# Fitting a nanobody to a putative endonuclease

A site that mixes hydrophobic and polar groups poses a double problem. A binder must cover the greasy side chains closely, yet leave partners for the polar groups it takes out of water. A nanobody faced such a site on a putative endonuclease from Mangrovibacterium diazotrophicum. All structures and binding outcomes here were computed, and none was measured experimentally.

Target sequence: MEKKRLACFGKRKIYPFFYFCTMYYSYVLYNLENHRFHYGFTVDLKQTEKAHNEGLIEDTRGIKPWSIIYQEPCGSKNEAIRRIRFYRTIAGQRFLKRILNF

Starting nanobody: QVQLVESGGGLVQAGGSLRLSCVVSGSTLNGKVLGWYRQAPGKQRELVAAIITERTITYVDSVKGRFTISKDNAKKTVYLQMNSLKPEDTADYFCNLGTMTSSGDEVWGQGTQVTVSS

The two are predicted to dock like this:
């Protein structure tokens, strides 16, 4: 199957165990004022977008507003980092233009 | 030449509604960043709402739940539905058409005045 996303399904009860999962996301952040992109990863997309807009993240501090325009669930931190590196390549940029229709 | 013509502004009582329209000529809406901005006297221009991609729409916090941006690709028209209007919404409203490129190829309309009375 082409979908290989979720290694975990959140909180589960299995005798005698509980499992907890952390999902990572790679994301594409866009600034409406200067038309710049920023690529990052996080475990909490909503709080991360808020932090960018509140100037709490040095790389994007200064000019608002920032919007997450694309995200991918990732099974690990290393997978998320690989996706961010991909976005910066020529192939990654072609992919983003196609997916975002721009 | 790309041109944007706004309409639908006017005087309305607090709690009322208005629908702004922005007709685009000389371009399609495909692949464009479409926005509504406003400027009140003595204040800086602020973003009100934008369609960034087909799946990403953003609003300034003060209008969330009250305003809705939309578009009609066939009519080359961008809309702003404004409900539950407040005196604080009084401003000139401007349509903007741009791209995601760093060139900043933006086109602005002439604006339409919205005045909300108590």
């Amino acid at each position: 199957m082409e979908k290989k996303r979720l290694a975990c399904f959140g909180k589960r009860k299995i005798y005698p165990f509980f499992y907890f999962c952390t999902m990572y996301y790679s994301y594409v952040l866009y600034n409406l004022e200067n038309h710049r992109f920023h690529y990052g990863f996080t475990v909490d997309l909503k709080q991360t977008e808020k932090a960018h807009n509140e100037g709490l993240i040095e790389d994007t501090r200064g000019i608002k507003p920032w919007s997450i325009i694309y995200q991918e669930p990732c099974g690990s931190k290393n997978e998320a980092i690989r996706r961010i590196r991909f976005y910066r390549t020529i192939a990654g940029q072609r992919f983003l233009k196609r997916i975002l229709n721009f | 030449q790309v041109q944007l013509v706004e309409s639908g502004g006017g005087l309305v009582q607090a709690g009322g509604s208005l629908r702004l329209s922005c007709v685009v000529s000389g371009s399609t809406l495909n692949g464009k960043v479409l926005g509504w901005y406003r400027q009140a006297p003595g204040k800086q221009r602020e973003l009100v709402a934008a369609i960034i991609t087909e799946r990403t729409i953003t609003y300034v916090d003060s209008v969330k739940g009250r305003f809705t941006i939309s578009k009609d690709n066939a009519k080359k028209t961008v809309y702003l539905q404004m409900n539950s209007l407040k005196p604080e919404d009084t401003a000139d409203y401007f349509c903007n058409l741009g791209t995601m490129t760093s060139s900043g190829d933006e086109v602005w309309g002439q604006g339409t005045q919205v005045t909300v009375s108590s």

Numbering runs sequentially along each chain rather than following an antibody scheme, and every mutation is in the binder.

In the starting model, the binder's CDR2 supplied much of the hydrophobic contact. Its A50 lay against target L32, I52 against target Y30, L32 and I69, T53 against target L100, and T56 against target I69. In CDR3, binder M100 nestled among target Y30, F37, I69 and F102, while binder E106 and a backbone contact at T99 provided hydrogen bonds to target H35.

## 1. A50H+E54T+T58Q

This triple CDR2 mutant was a far poorer predicted binder than the starting design. Binder A50 had rested against target L32, while E54 only grazed target N101, and T58 target L32 and S67. The mutant could not be placed reliably on the target. Histidine may have crowded the alanine's space, but no single mutation could be blamed.

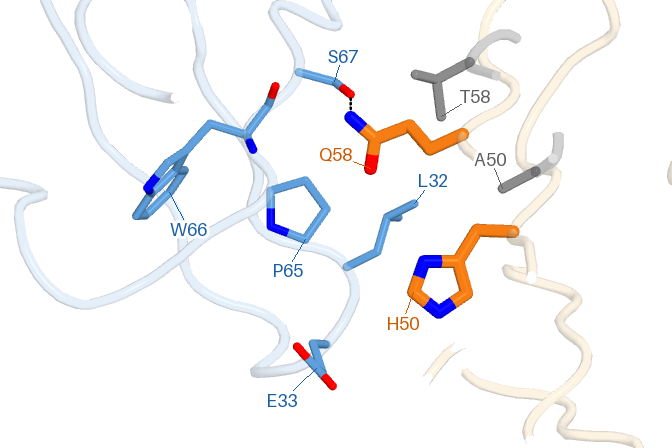
Binder T58Q and A50H near target L32, E33, P65, W66 and S67, with old side chains gray, new ones orange and target residues blue. The close-ups each come from a single predicted structure, whose polar contacts are dashed; the text goes by what most predictions agree on, which may be fewer bonds.

## 2. T58I

T58I was expected to reduce affinity sharply. Threonine's light contact with target L32 and S67 gave way to an uncertain binding mode. Isoleucine replaces the hydroxyl with a larger hydrocarbon group, which may be ill suited to the neighborhood of a serine.

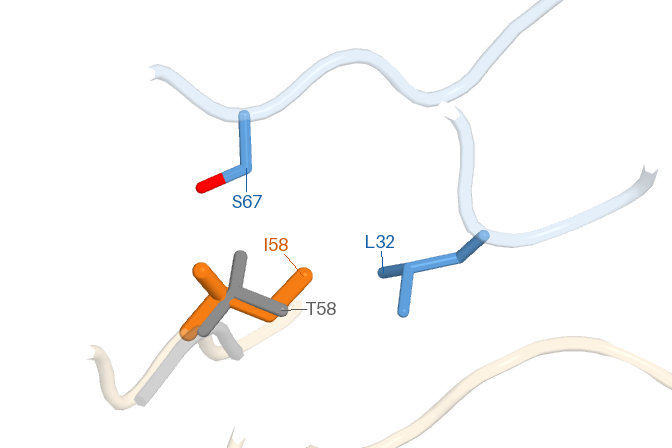
Binder T58I beside target L32 and S67.

## 3. T58N

T58N was predicted to be harmless but no real help, and was not kept. Asparagine sat more closely against target L32 than threonine had, and hydrogen-bonded to target S67. Together with T58I, this suggested that the position tolerates small polar residues.

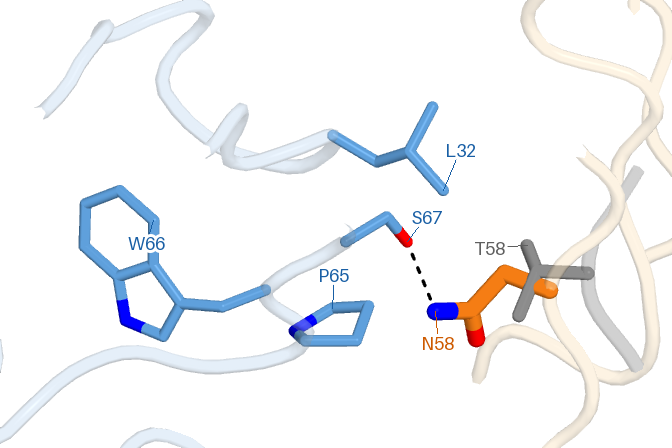
Binder T58N with target L32, P65, W66 and S67.

## 4. I52F+S102D+E106D

These mutations were predicted to destabilize the complex severely, and no dependable structure emerged. Binder I52 had bridged target Y30, L32 and I69, while in CDR3, S102 had brushed target H35 and E106 had hydrogen-bonded to it. A rigid ring might not fit the isoleucine's niche, although the acidic substitutions were not separated from it here.

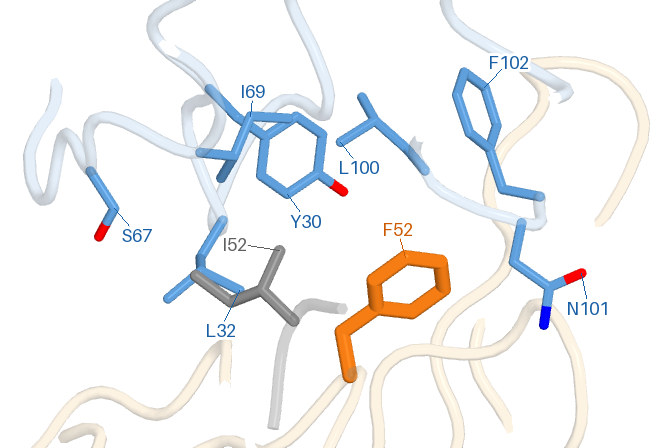
Binder I52F, laid onto the earlier design's pose, among target Y30, L32, S67, I69, L100, N101 and F102.

## 5. T53S+T58K+T99Q

This combination was predicted to impair binding greatly. It removed a methyl group from binder T53, which had contacted target L100, put a long cation near target L32 and S67, and altered binder T99, which had a backbone hydrogen bond to target H35. With the mutant's placement unresolved, any of these could have been responsible.

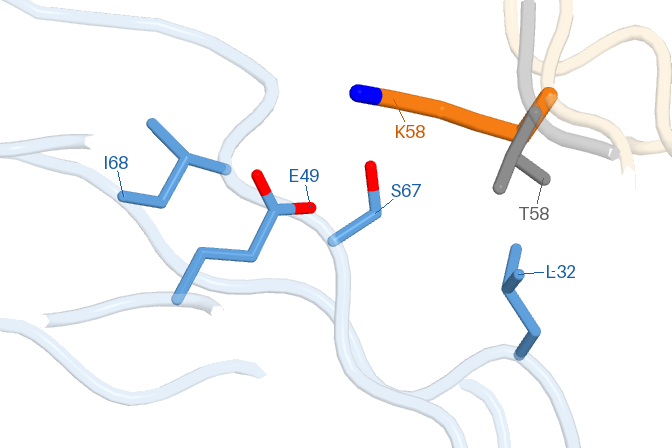
Binder T58K near target L32, E49, S67 and I68.

## 6. T53I

T53I gave a much poorer predicted binder, with no trustworthy docking geometry. More hydrocarbon might seem a natural match for the neighboring target L100, but threonine's smaller size or its hydroxyl may have mattered to the shape of CDR2.

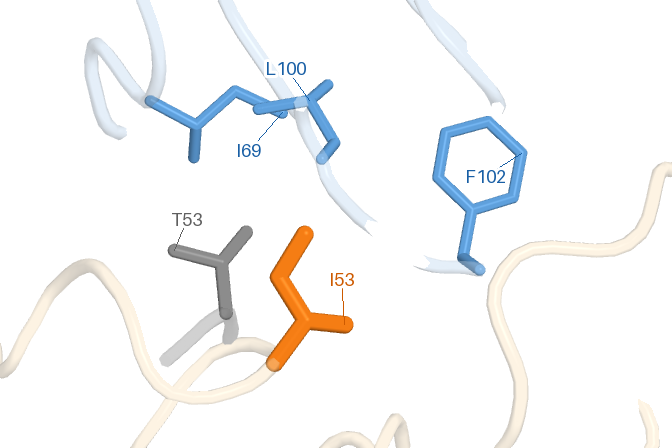
Binder T53I with target I69, L100 and F102.

## 7. G31N

G31N, in CDR1, left predicted affinity essentially unchanged. Glycine had skimmed target N101 and F102, whereas asparagine hydrogen-bonded to target N101, and binder framework residue L47 gained contact with target P65. An exposed hydrogen bond may do little more than replace one to water. The starting sequence remained the best design so far.

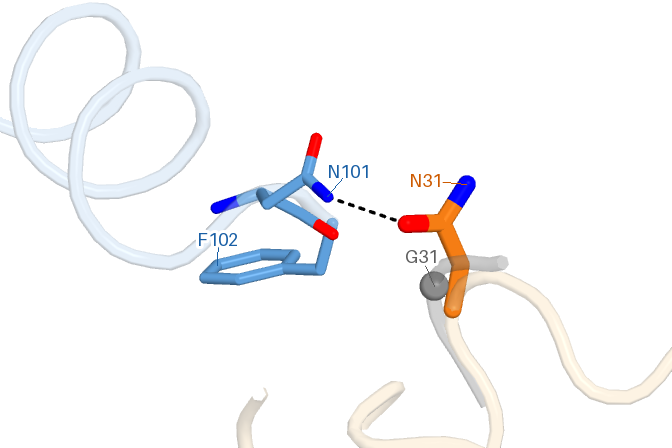
Binder G31N beside target N101 and F102.

## 8. V33F

V33F was expected to reduce affinity. The CDR1 valine had made only marginal contact with target Y30 and L32, yet phenylalanine left the complex poorly defined. A light contact evidently need not mean room for a ring.

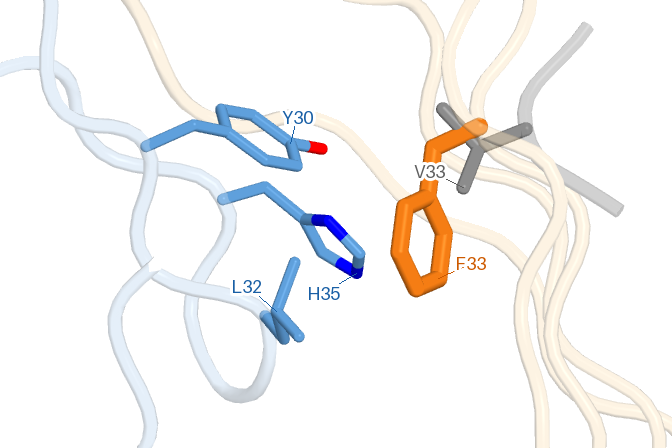
Binder V33F with target Y30, L32 and H35.

## 9. M100P

M100P was predicted to be very harmful, and the model no longer settled on a binding mode. Methionine's flexible chain had reached target Y30, F37, I69 and F102. Proline is shorter and constrains the backbone, so it probably both vacated this patch and bent CDR3.

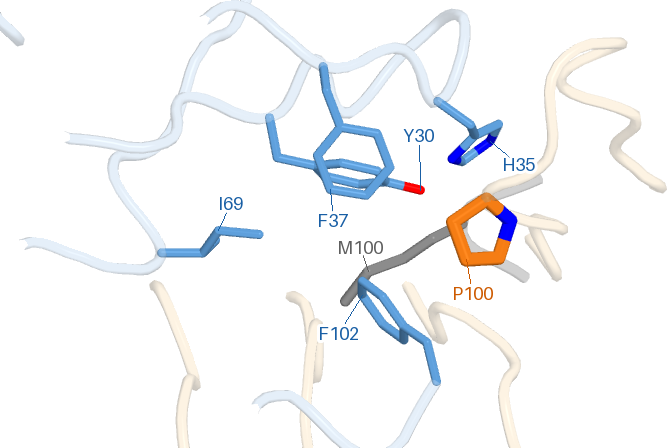
Binder M100P near target Y30, H35, F37, I69 and F102.

## 10. T101L

T101L was predicted to improve binding and became the best design so far. The CDR3 threonine had scarcely reached target H35, whereas leucine lay against target F37 and F102, plausibly extending the hydrophobic seal begun by binder M100. Binder N30 also gained a hydrogen bond to target N101, and binder M100 a backbone hydrogen bond to target Y30, while binder A50 lost contact with target L32.

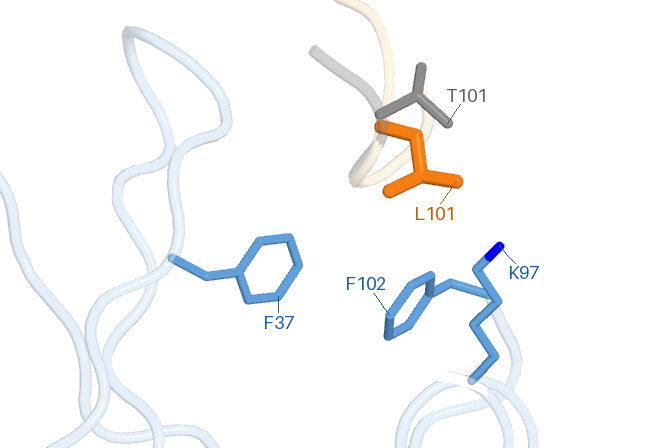
Binder T101L with target F37, K97 and F102.

## 11. E106D

Added to the T101L design, E106D was expected to enhance affinity and was carried forward. The glutamate had by now become only loosely associated with target H35. Aspartate both hydrogen-bonded to that histidine and lay against it, perhaps because a shorter chain holds the carboxylate with less freedom.

Other contacts shifted too. Binder V33 met target Y30, binder M100 regained target I69 but lost its backbone bond to target Y30, binder L47 moved from target L32 to P65, and binder S103 eased away from target H35.

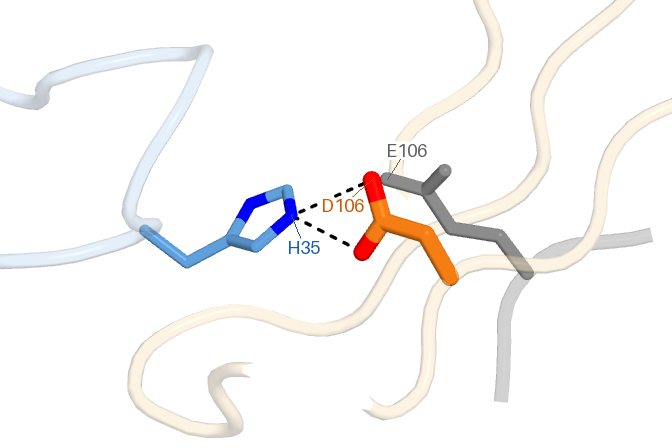
Binder E106D beside target H35.

## 12. N30S+M100F+L101T

Compared with the best design so far, this mutant was predicted to destabilize the complex greatly. Serine lost binder N30's hydrogen bond to target N101, and phenylalanine kept methionine's aromatic partners but missed target I69. Threonine gave up binder L101's contacts with target R36, F37 and F102 and its backbone pairing with target H35, although binder T99 regained a backbone bond there. Undoing T101L probably contributed, but the costs could not be apportioned.

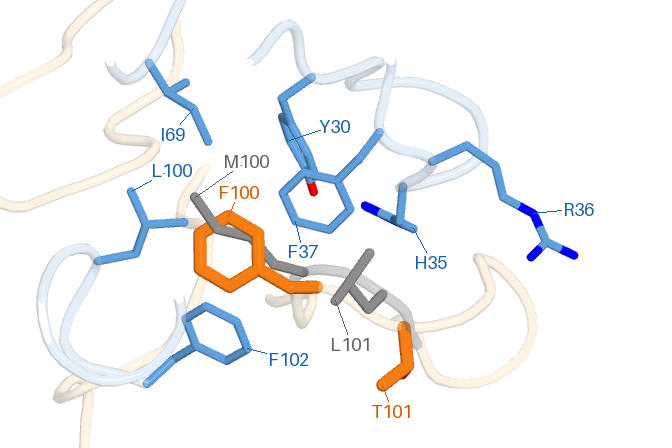
Binder M100F and L101T among target Y30, H35, R36, F37, I69, L100 and F102.

## 13. T99R+S102H+G104R

These CDR3 mutations together were predicted to stabilize the complex, and all were retained. Binder positions 99 and 102 only brushed target H35 before and after, position 104 had no persistent partner, and binder L101 lost contact with target R36. The contacts did not explain the gain, nor could any one mutation be credited.

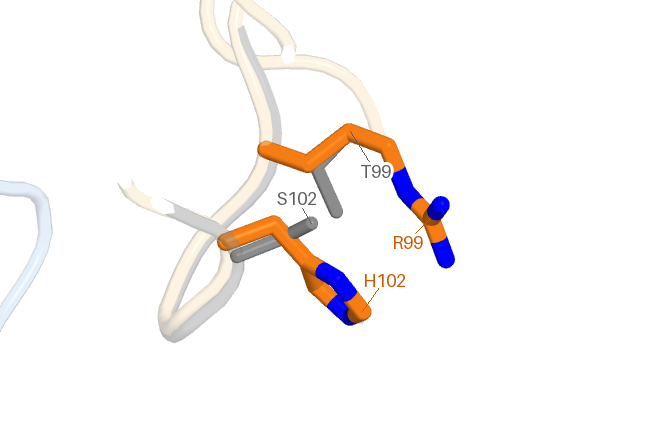
Binder T99R and S102H, with no target residue close enough to be drawn.

## 14. R99E+L101F+S103T

This mutant was a far poorer predicted binder than the best design so far. Glutamate reversed the charge at binder position 99 while only grazing target Y30 and H35, and threonine lost binder S103's faint contact with target N34 and H35. Phenylalanine kept leucine's contacts with target F37 and F102 and reached target K97, but lost the backbone pairing with target H35. Binder N30's hydrogen bond to target N101 also disappeared.

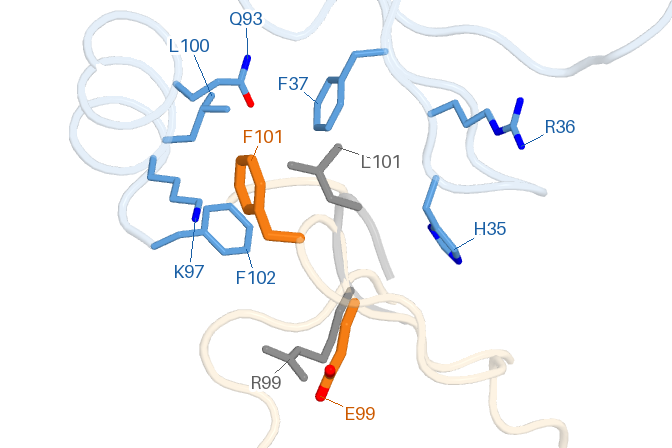
Binder L101F and R99E with target H35, R36, F37, Q93, K97, L100 and F102.

## 15. L101F

L101F alone was predicted to impair binding severely, so it could have accounted for the preceding result. The ring again reached target K97, and the hydrogen bonds from binder 101 to target H35 and binder N30 to target N101 were again lost. Binder A50 returned to target L32, suggesting that the larger side chain had shifted the nanobody.

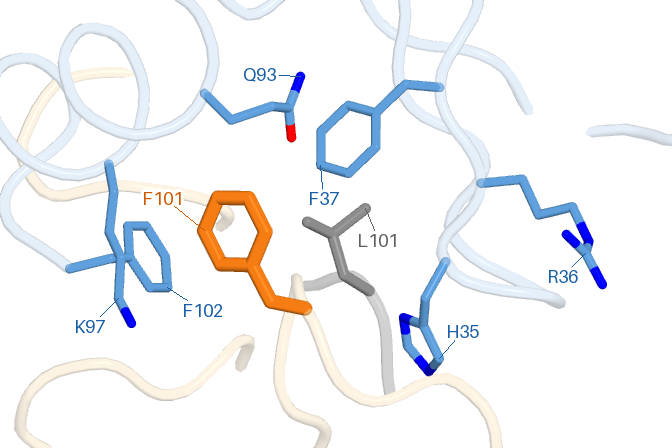
Binder L101F near target H35, R36, F37, Q93, K97 and F102.

## 16. T58N

On the current background, T58N was again predicted to be neutral and was set aside. Asparagine once more turned glancing contacts into a closer fit against target L32 and a hydrogen bond to target S67, and binder A50 regained target L32. The cost of desolvating the amide may have offset these additions.

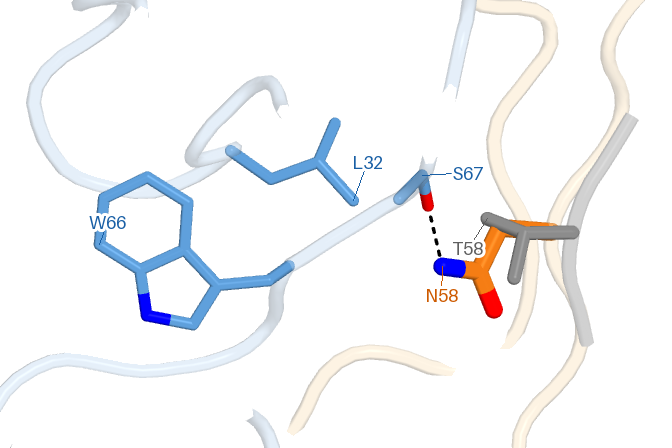
Binder T58N with target L32, W66 and S67.

## 17. L101Y

L101Y was expected to reduce affinity drastically. Tyrosine preserved leucine's backbone pairing with target H35 and its contacts with target F37 and F102, while adding target K97 and a hydrogen bond to target Q93. As with phenylalanine, however, binder N30 lost target N101 and binder A50 met target L32. A ring that displaced the binder would explain both aromatic mutants better than loss of the backbone bond alone.

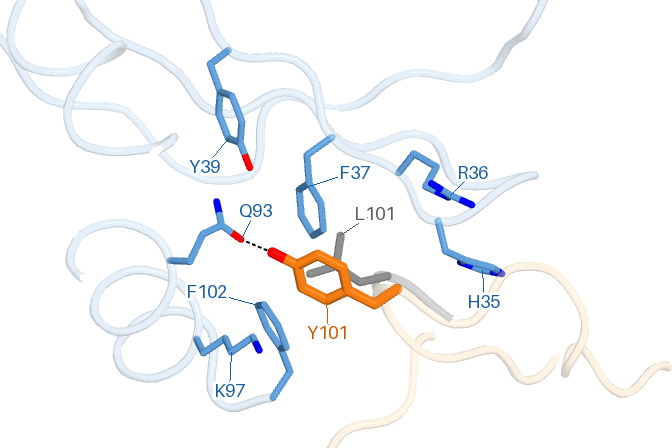
Binder L101Y among target H35, R36, F37, Y39, Q93, K97 and F102.

## 18. V33Y

V33Y was predicted to be strongly harmful. Valine now sat against target Y30, and tyrosine left no credible arrangement of the complex. Read alongside V33F, this suggested a space too tight for an aromatic side chain.

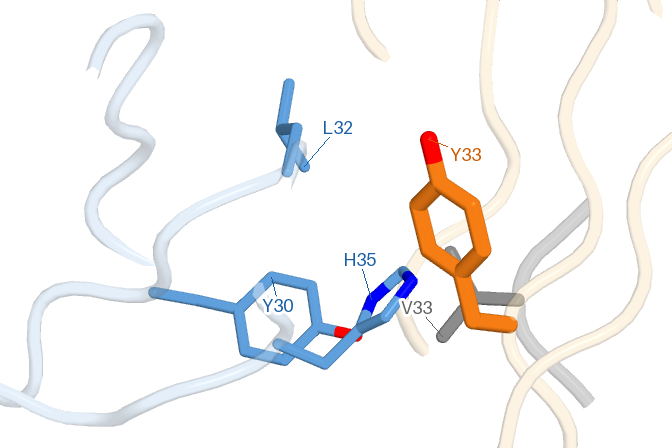
Binder V33Y near target Y30, L32 and H35.

## The resulting design

The best design overall carried T99R+T101L+S102H+G104R+E106D, all in CDR3. It was a far better predicted binder than the starting nanobody, with a confidently modelled interface.

Final nanobody: QVQLVESGGGLVQAGGSLRLSCVVSGSTLNGKVLGWYRQAPGKQRELVAAIITERTITYVDSVKGRFTISKDNAKKTVYLQMNSLKPEDTADYFCNLGRMLHSRDDVWGQGTQVTVSS

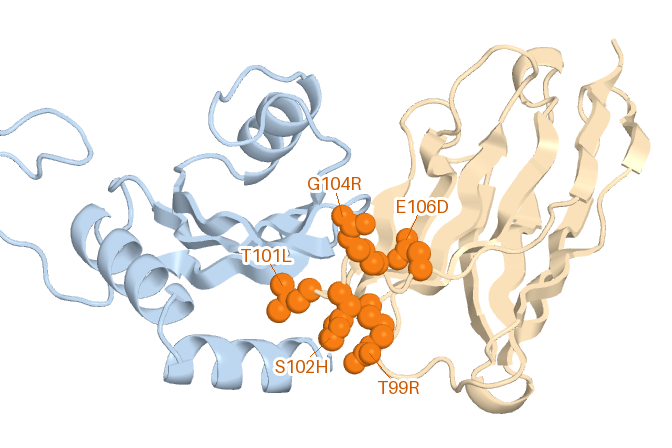
The whole final complex, with the target pale blue, the binder pale orange and side chains that differ from the start as orange spheres.

## What this target wants from a binder

The predictions favored covering target Y30, L32, F37, I69 and F102 with medium-sized nonaromatic side chains: binder I52, flexible M100 and L101, supported by V33 and T56, with framework L47 against target P65. The favored polar anchors were binder L101's backbone and the short carboxylate of D106 at target H35, plus binder N30 at target N101. Binder R99, H102 and R104 were favored as a group, for reasons that remained unclear.

The predictions argued against aromatic rings at binder positions 33 and 101, proline at 100, and isoleucine at 53 or 58. Extra hydrogen bonds from binder positions 31 and 58 brought no predicted benefit, and greater bulk was favored only where it appeared to fit, as leucine did against the target's phenylalanines.